# Binding a septum formation initiator subfamily protein

A tyrosine on one strand of the target, a septum formation initiator subfamily protein from Actinomycetes, offers a binder both an aromatic ring to lean on and a hydroxyl to hydrogen bond with. Most of the site around it is built from loops.

Target sequence: MVDRADLEAVARQLGREPRGVLEISYRCADGQPGVVKTAPKLPDGTPFPTLYYLTHPVLTAAASRLETTGVMREMTERLRQDPDLAAKYRRAHESYLAERDAIESLGTTYSAGGMPDRVKCLHVLIAHSLAKGPGMNPLGDEALALLSGEPGIAEVLRWP

Starting minibinder, 81 residues: GGGPVTLRDAERIAEAMKKPGKGYRLLNSLIRRVAKRFPSEANKEAGKAEVFKVWPYLKPFMYEDDLEAVFEWAYKKALAQ

In silico complex, binder last:
């Protein structure tokens, strides 16, 4: 059960009340929530394929800046050219879906972050790596390594 | 009505997304309206393009894959009616 103080902190981070928070899956070095795990559906059945959400504004801003550099296009191209990376990324996708389905099945294999074939959202991949630790999502791990030079990261992130 | 998705539609939904329940109701309603204009699986890609006119305004509130899933679910539900 998530503490009220943590839910209030996430609401401040997002500028809105969060939906369906099941746990704080990563806590940043400043003591603030960094990643939340969320319910796969609203009570009315509306689906949400994204299981892990990045909430810390320093991490969110850094991920957004990284998304502007062309790195996602480069990562997607590498998936087409490197079968070992593609296999690891597909396993990350399958693990992600297995966790989501264990909470509540969506009845489909809705993608998150472009997995397994593309990189569409570094926020999703970073959140997955922070929630599960190094070695689970190879491109989330790379994205986290690339964040090292970003403003404020040293105060927030302890990776790996 | 069943006119095209407008800038005002996108702005109204985005404002409502600041509170978690209302924004999703308005988004689902928009998808139903679009499904009435594009009432078959053969027209689904045109309907998706219409709904996704709101995507640039919803970026602060959700990831794109979430919008894709909501579209697929709500559109399928609308066609079943």
């Amino acid at each position: 059960m998530v503490d009220r103080a943590d839910l209030e902190a996430v609401a401040r981070q997002l500028g809105r009340e969060p939906r369906g928070v099941l746990e704080i899956s990563y806590r940043c070095a400043d003591g603030q929530p960094g990643v939340v795990k969320t319910a796969p559906k609203l009570p009315d059945g509306t689906p949400f394929p994204t299981l892990y959400y990045l909430t810390h504004p320093v991490l969110t801003a850094a991920a957004s800046r990284l998304e502007t550099t062309g790195v996602m296009r480069e990562m997607t191209e590498r998936l087409r050219q490197d079968p070992d990376l593609a296999a690891k990324y597909r396993r990350a996708h399958e693990s992600y879906l297995a966790e989501r389905d264990a909470i509540e099945s969506l009845g489909t294999t809705y993608s998150a972050g472009g997995m397994p074939d593309r990189v569409k959202c570094l926020h999703v991949l970073i959140a997955h790596s922070l929630a599960k630790g190094p070695g689970m999502n190879p491109l989330g791990d790379e994205a986290l390594a690339l964040l090292s030079g970003e403003p404020g990261i040293a105060e927030v992130l302890r990776w790996p | 009505g069943g006119g095209p998705v407008t800038l005002r539609d996108a702005e109204r939904i985005a404002e409502a997304m600041k509170k978690p329940g209302k924004g999703y109701r308005l988004l689902n309603s928009l998808i139903r309206r679009v499904a009435k204009r594009f009432p078959s699986e053969a027209n689904k890609e045109a309907g998706k393009a219409e709904v996704f006119k709101v995507w640039p305004y919803l970026k602060p509130f959700m990831y794109e894959d979430d919008l894709e899933a909501v579209f697929e679910w709500a559109y399928k539900k609308a066609l079943a009616q």

All structures and binding outcomes here are computed predictions, not measurements. Each round mutates the parent, meaning the best binder so far, and mutations always refer to the binder. The starting design meets the target's tyrosine, Tyr53, and its surroundings with helix 2, helix 4 and the loop leading into helix 4.

## The contacts around Tyr53 and Pro47 of the target

Round 1 makes Tyr63Phe. This loop tyrosine rests against target Thr50, Tyr53, Cys121, His123 and Val124, and hydrogen bonds to the backbone of Leu54. Upon mutation, the complex is predicted to form less readily. Phenylalanine keeps the packing but loses the hydrogen bond, which suggests that the hydroxyl helps anchor the ring.

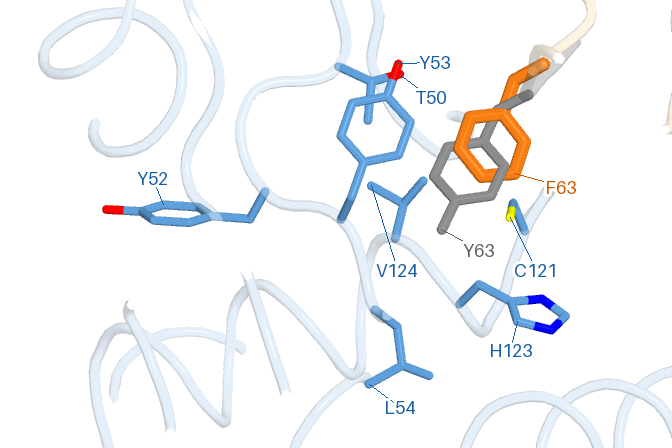
Tyr63Phe, with the old side chain gray, the new one orange, and target residues including Tyr53, Leu54 and His123 blue. The close-ups each come from a single predicted structure, whose polar contacts are dashed; the description keeps to bonds found in a majority of the models.

Round 2 makes Trp73Ile in helix 4, where the tryptophan lies across target Gly45, Thr46 and Pro47. The binder with isoleucine is a far weaker predicted hit than the parent. Only the Pro47 contact survives, probably because a compact, branched side chain cannot cover the stretch of loop that a broad indole does.

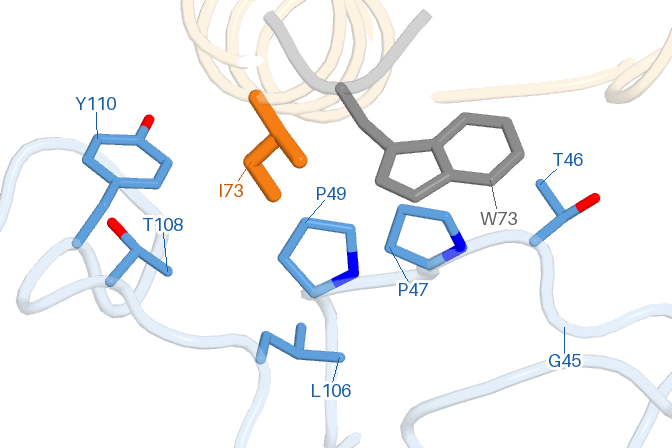
Trp73Ile beside target Gly45, Thr46 and Pro47.

Round 3 makes Asp66Phe. The aspartate, also in helix 4, touches target Phe48 and Pro49, and hydrogen bonds to Tyr53 and to both the side chain and backbone of Thr50. Modelling suggests much poorer binding. The variant cannot be placed reliably, so its contacts are unknown, but a bulky, nonpolar ring has no way to replace those hydrogen bonds.

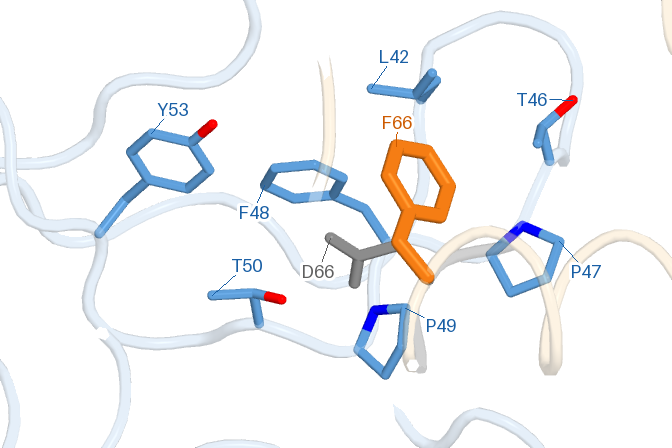
Asp66Phe with target Phe48, Pro49, Thr50 and Tyr53.

## Along helices 2 and 4

Round 4 makes Glu72Tyr at a helix 4 position that only grazes target Tyr110. The variant is predicted to be about as good a binder as the parent, and is not kept. The new ring is just as loosely engaged with Tyr110, so bringing two aromatics near each other does not seem to be enough.

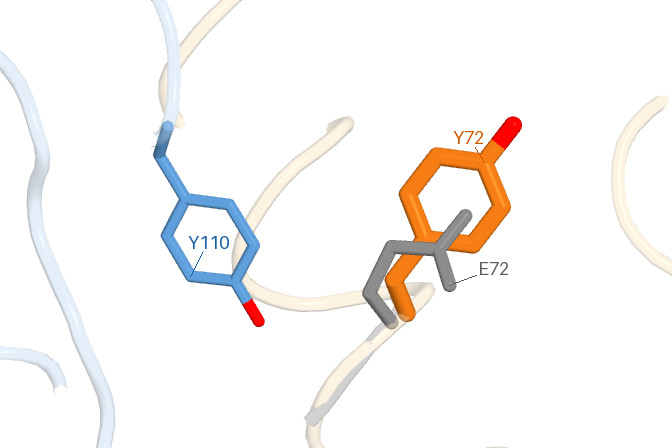
Glu72Tyr near target Tyr110.

Round 5 makes Asn28Asp in helix 2, replacing a hydrogen-bond partner of target Thr46. With this mutation, computed affinity is roughly preserved, and the parent stays. Aspartate makes no lasting contact with the target, which implies that the original bond contributes little.

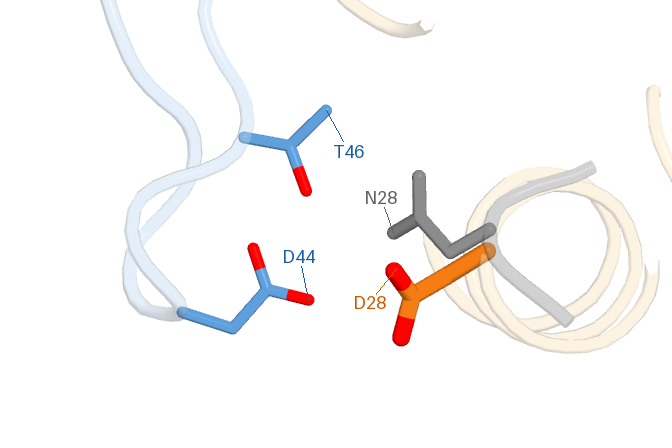
Asn28Asp near target Asp44 and Thr46.

Round 6 makes Leu67Phe in helix 4, where the leucine has no persistent contact with the target. Upon mutation, the modelled complex forms more readily, and this variant becomes the parent. Phenylalanine has no persistent contact either, so the contacts do not explain the gain. Better packing within the binder is one possibility.

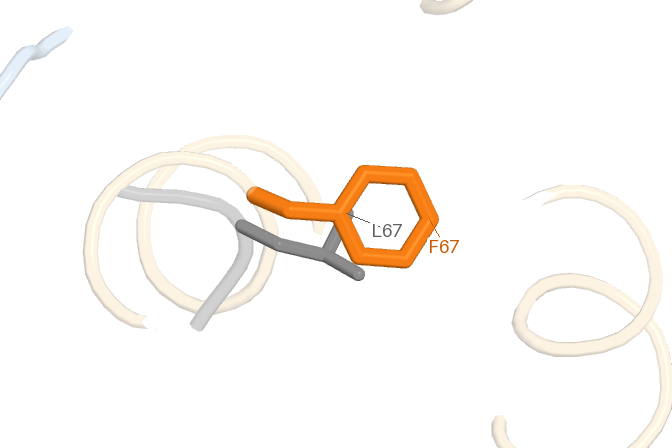
Leu67Phe, with no target residue close enough to be drawn.

## The binder's loop and the first turns of helix 4

Round 7 makes Phe61Tyr + Asp65Glu. Binder Phe61 leans on target Arg16 and forms a backbone hydrogen bond with it. Binder Asp65 bonds to the backbone of target Gly113 and forms a salt bridge with Lys120. The double mutant is a stronger predicted hit and becomes the parent.

Tyr61 keeps the same contacts. Glu65 retains the Gly113 bond and trades the salt bridge for packing against target Pro49 and Ala112, while binder Ala69 loses touch with target Tyr110. The longer acid may fit better, but this round alone cannot credit either mutation.

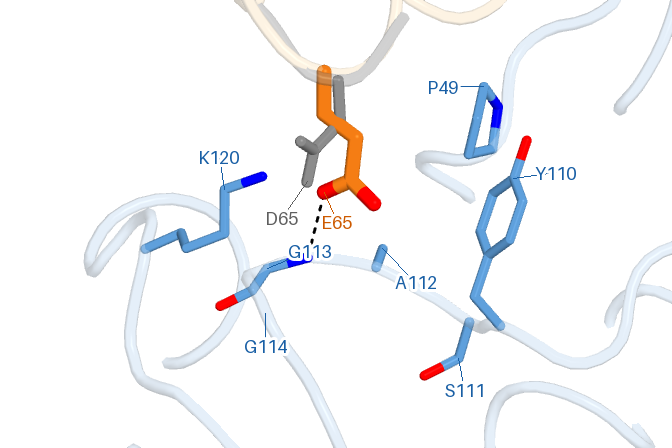
Asp65Glu with target Pro49, Ala112, Gly113 and Lys120.

Round 8 makes Ala69Leu, enlarging a residue that sits against target Pro49. The calculation suggests poorer binding. Leucine reaches target Pro47 and Phe48 as well as Pro49, and binder Asp66 gains a salt bridge to target Arg19. Added contacts need not help: the extra bulk may disturb how the helix sits.

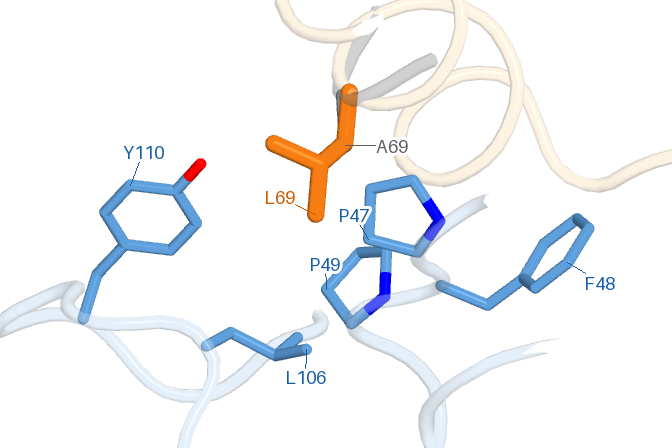
Ala69Leu beside target Pro47, Phe48 and Pro49.

Round 9 makes Tyr63His. In this parent the tyrosine contacts target Thr50, Tyr53, His123 and Val124, and still bonds to the Leu54 backbone. The variant is a worse predicted binder. Histidine holds on only to Tyr53, so although it is both aromatic and polar, it appears too short to span the site.

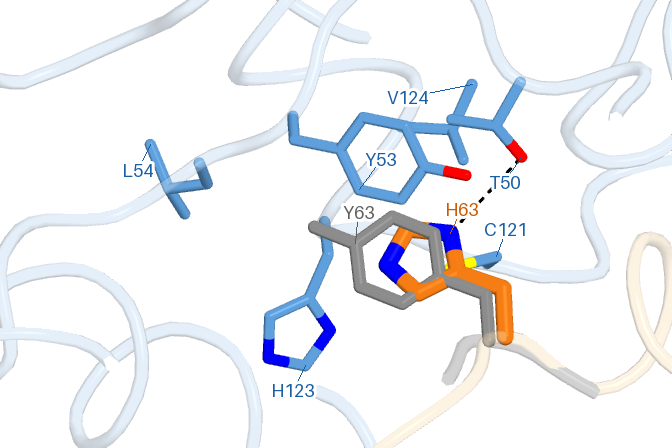
Tyr63His with target Tyr53, Leu54, His123 and Val124.

Round 10 makes Tyr61Phe, restoring the original ring against target Arg16 while keeping the binder's Glu65. Expected affinity is essentially preserved, and the parent retains Tyr61. Both rings give the same packing and backbone hydrogen bond. This hydroxyl therefore looks dispensable, which points to Asp65Glu as the main source of the gain in round 7.

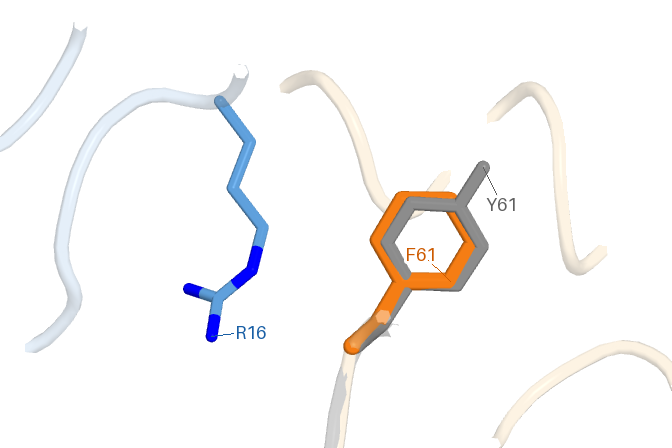
Tyr61Phe beside target Arg16.

Round 11 makes Asp66Glu, lengthening the acid that bonds to target Thr50 and Tyr53 and touches Phe48 and Pro49. Upon mutation, the complex is predicted to form far less readily. Glutamate still meets Phe48 and bonds to the Thr50 side chain, and it gains a salt bridge to target Arg19. However, the bonds to Tyr53 and the Thr50 backbone disappear, and both it and binder Glu65 leave Pro49. The site seems to require aspartate's exact reach, with charge alone insufficient.

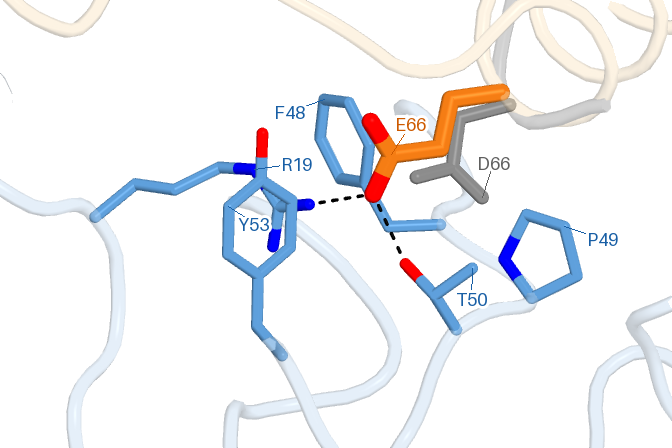
Asp66Glu with target Arg19, Thr50 and Tyr53.

Round 12 makes Ala69Tyr, again at the methyl group facing target Pro49. This binder is a weaker predicted hit than the parent. The ring adds target Pro47 and Thr108. Binder Glu65 shifts from target Pro49 to Thr50 and a hydrogen bond with Tyr110, and binder Asp66 now also packs against Thr50. As with leucine, a large side chain seems to unsettle a close fit.

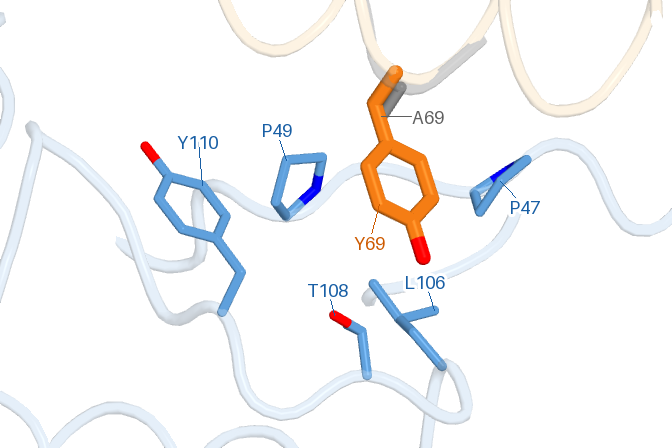
Ala69Tyr with target Pro47, Pro49, Thr108 and Tyr110.

Round 13 makes Tyr63Pro, replacing the ring that stretches from target Thr50 and Tyr53 to Leu54, His123 and Val124. Modelling suggests much poorer binding. Proline touches only Thr50 and Tyr53, while binder Glu65 leaves target Pro49 and gains a bond to the Gly114 backbone. Lost reach is the likely cause, and proline may also constrain the loop.

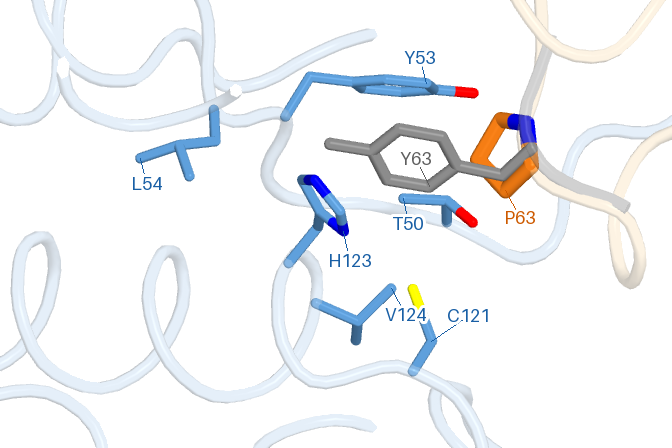
Tyr63Pro with target Thr50, Tyr53 and Leu54.

Round 14 makes Tyr63Thr, putting a short hydroxyl-bearing residue in place of the one bonded to target Leu54. The variant is a far worse predicted binder. Threonine hydrogen bonds to target Thr50 and touches Tyr53, but misses Leu54, His123 and Val124. Together, the substitutions here suggest that the site needs both a large ring and a hydroxyl at its far end.

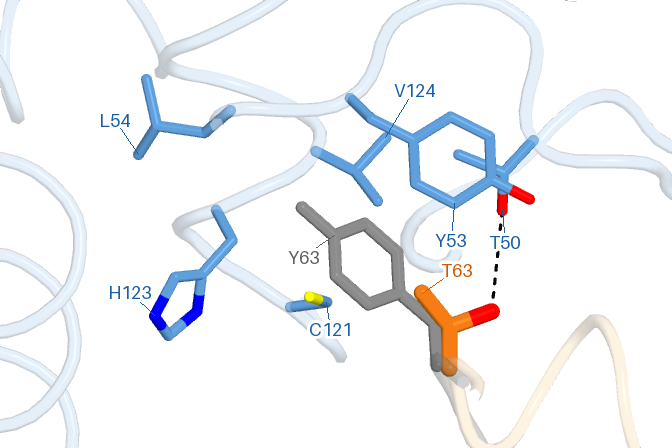
Tyr63Thr with target Thr50, Tyr53, Leu54 and Val124.

## Around Phe48 and Pro49 of the target

Round 15 makes Tyr24Leu + Tyr61Glu. Binder Tyr24, in helix 2, lies against target Arg19, Leu42 and Phe48, while Tyr61 engages target Arg16. With both mutations, computed affinity falls sharply.

Leucine keeps only Phe48, and glutamate merely brushes Arg16 and Arg19, with the backbone hydrogen bond gone. Binder Tyr63 picks up target Cys121, and binder Glu65 exchanges target Pro49 for packing against Gly113 and a bond to the Gly114 backbone. Losing aromatic surface plausibly hurts, but the cost cannot be divided between the two mutations.

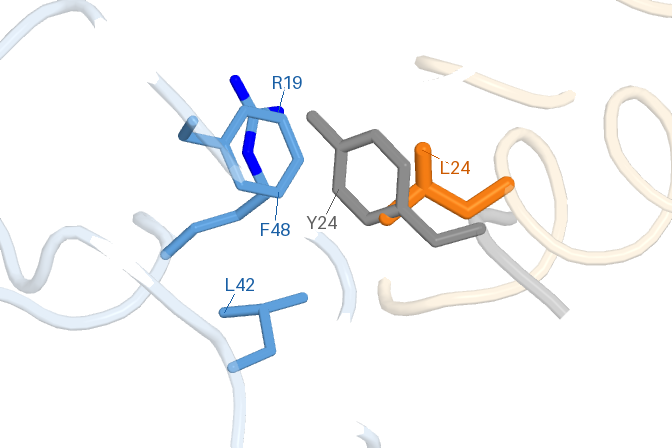
Tyr24Leu with target Arg19, Leu42 and Phe48.

Round 16 makes Glu65Phe. The glutamate touches target Pro49 and Ala112 and bonds to the Gly113 backbone. Upon mutation, the modelled complex forms far less readily. The ring lies along target Ser111, Gly113, Gly114 and Lys120 without that hydrogen bond, and binder Tyr63 loses its bond to target Leu54. One mutation thus appears to cost two polar anchors.

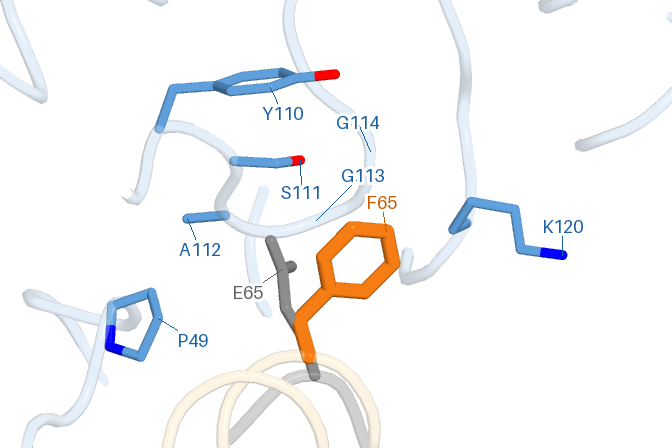
Glu65Phe with target Ser111, Gly113, Gly114 and Lys120.

Round 17 makes Val70Ile in helix 4, where valine meets target Thr46 and Phe48. The binder with isoleucine is a stronger predicted hit and becomes the parent. Its partners are unchanged, so the contacts alone do not explain the gain, though the extra carbon may fill the space more snugly.

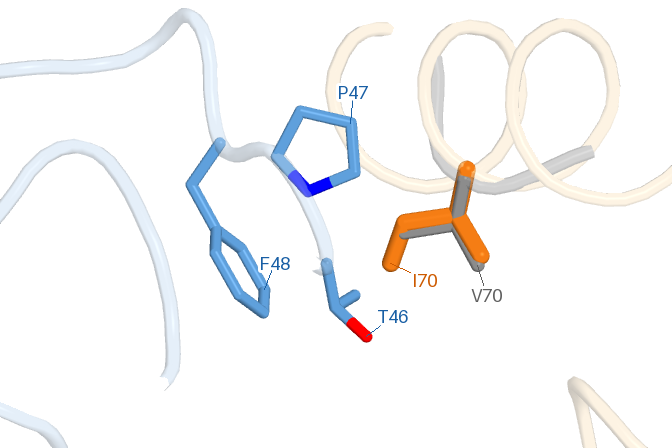
Val70Ile beside target Thr46, Pro47 and Phe48.

## The whole interface

The best design carries Phe61Tyr + Asp65Glu + Leu67Phe + Val70Ile. It is predicted to bind far better than the starting design, and its interface is modelled with confidence.

Final sequence: GGGPVTLRDAERIAEAMKKPGKGYRLLNSLIRRVAKRFPSEANKEAGKAEVFKVWPYLKPYMYEEDFEAIFEWAYKKALAQ

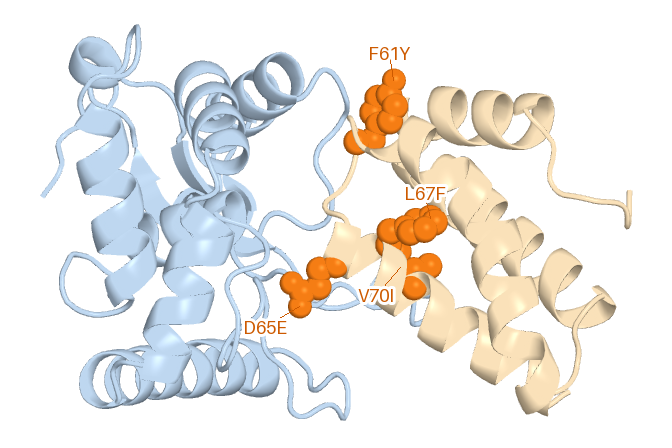
The final complex, with the target pale blue, the binder pale orange, and side chains that differ from the start as orange spheres.

The predictions favor three anchors on the binder: tyrosine at 63 to reach the backbone of target Leu54, aspartate at 66 to bond with target Thr50 and Tyr53, and tryptophan at 73 to cover target Gly45 to Pro47. Around them, they favor glutamate at 65, phenylalanine at 67, a small alanine at 69 and isoleucine at 70. Phenylalanine and tyrosine serve equally at 61, and the mutations tried at 28 and 72 make little difference.

They argue against shrinking the rings at 63 or 73, dropping the hydroxyl at 63, lengthening the acid at 66, putting phenylalanine at 65 or 66, adding bulk at 69, or removing the aromatics at 24 and 61 together.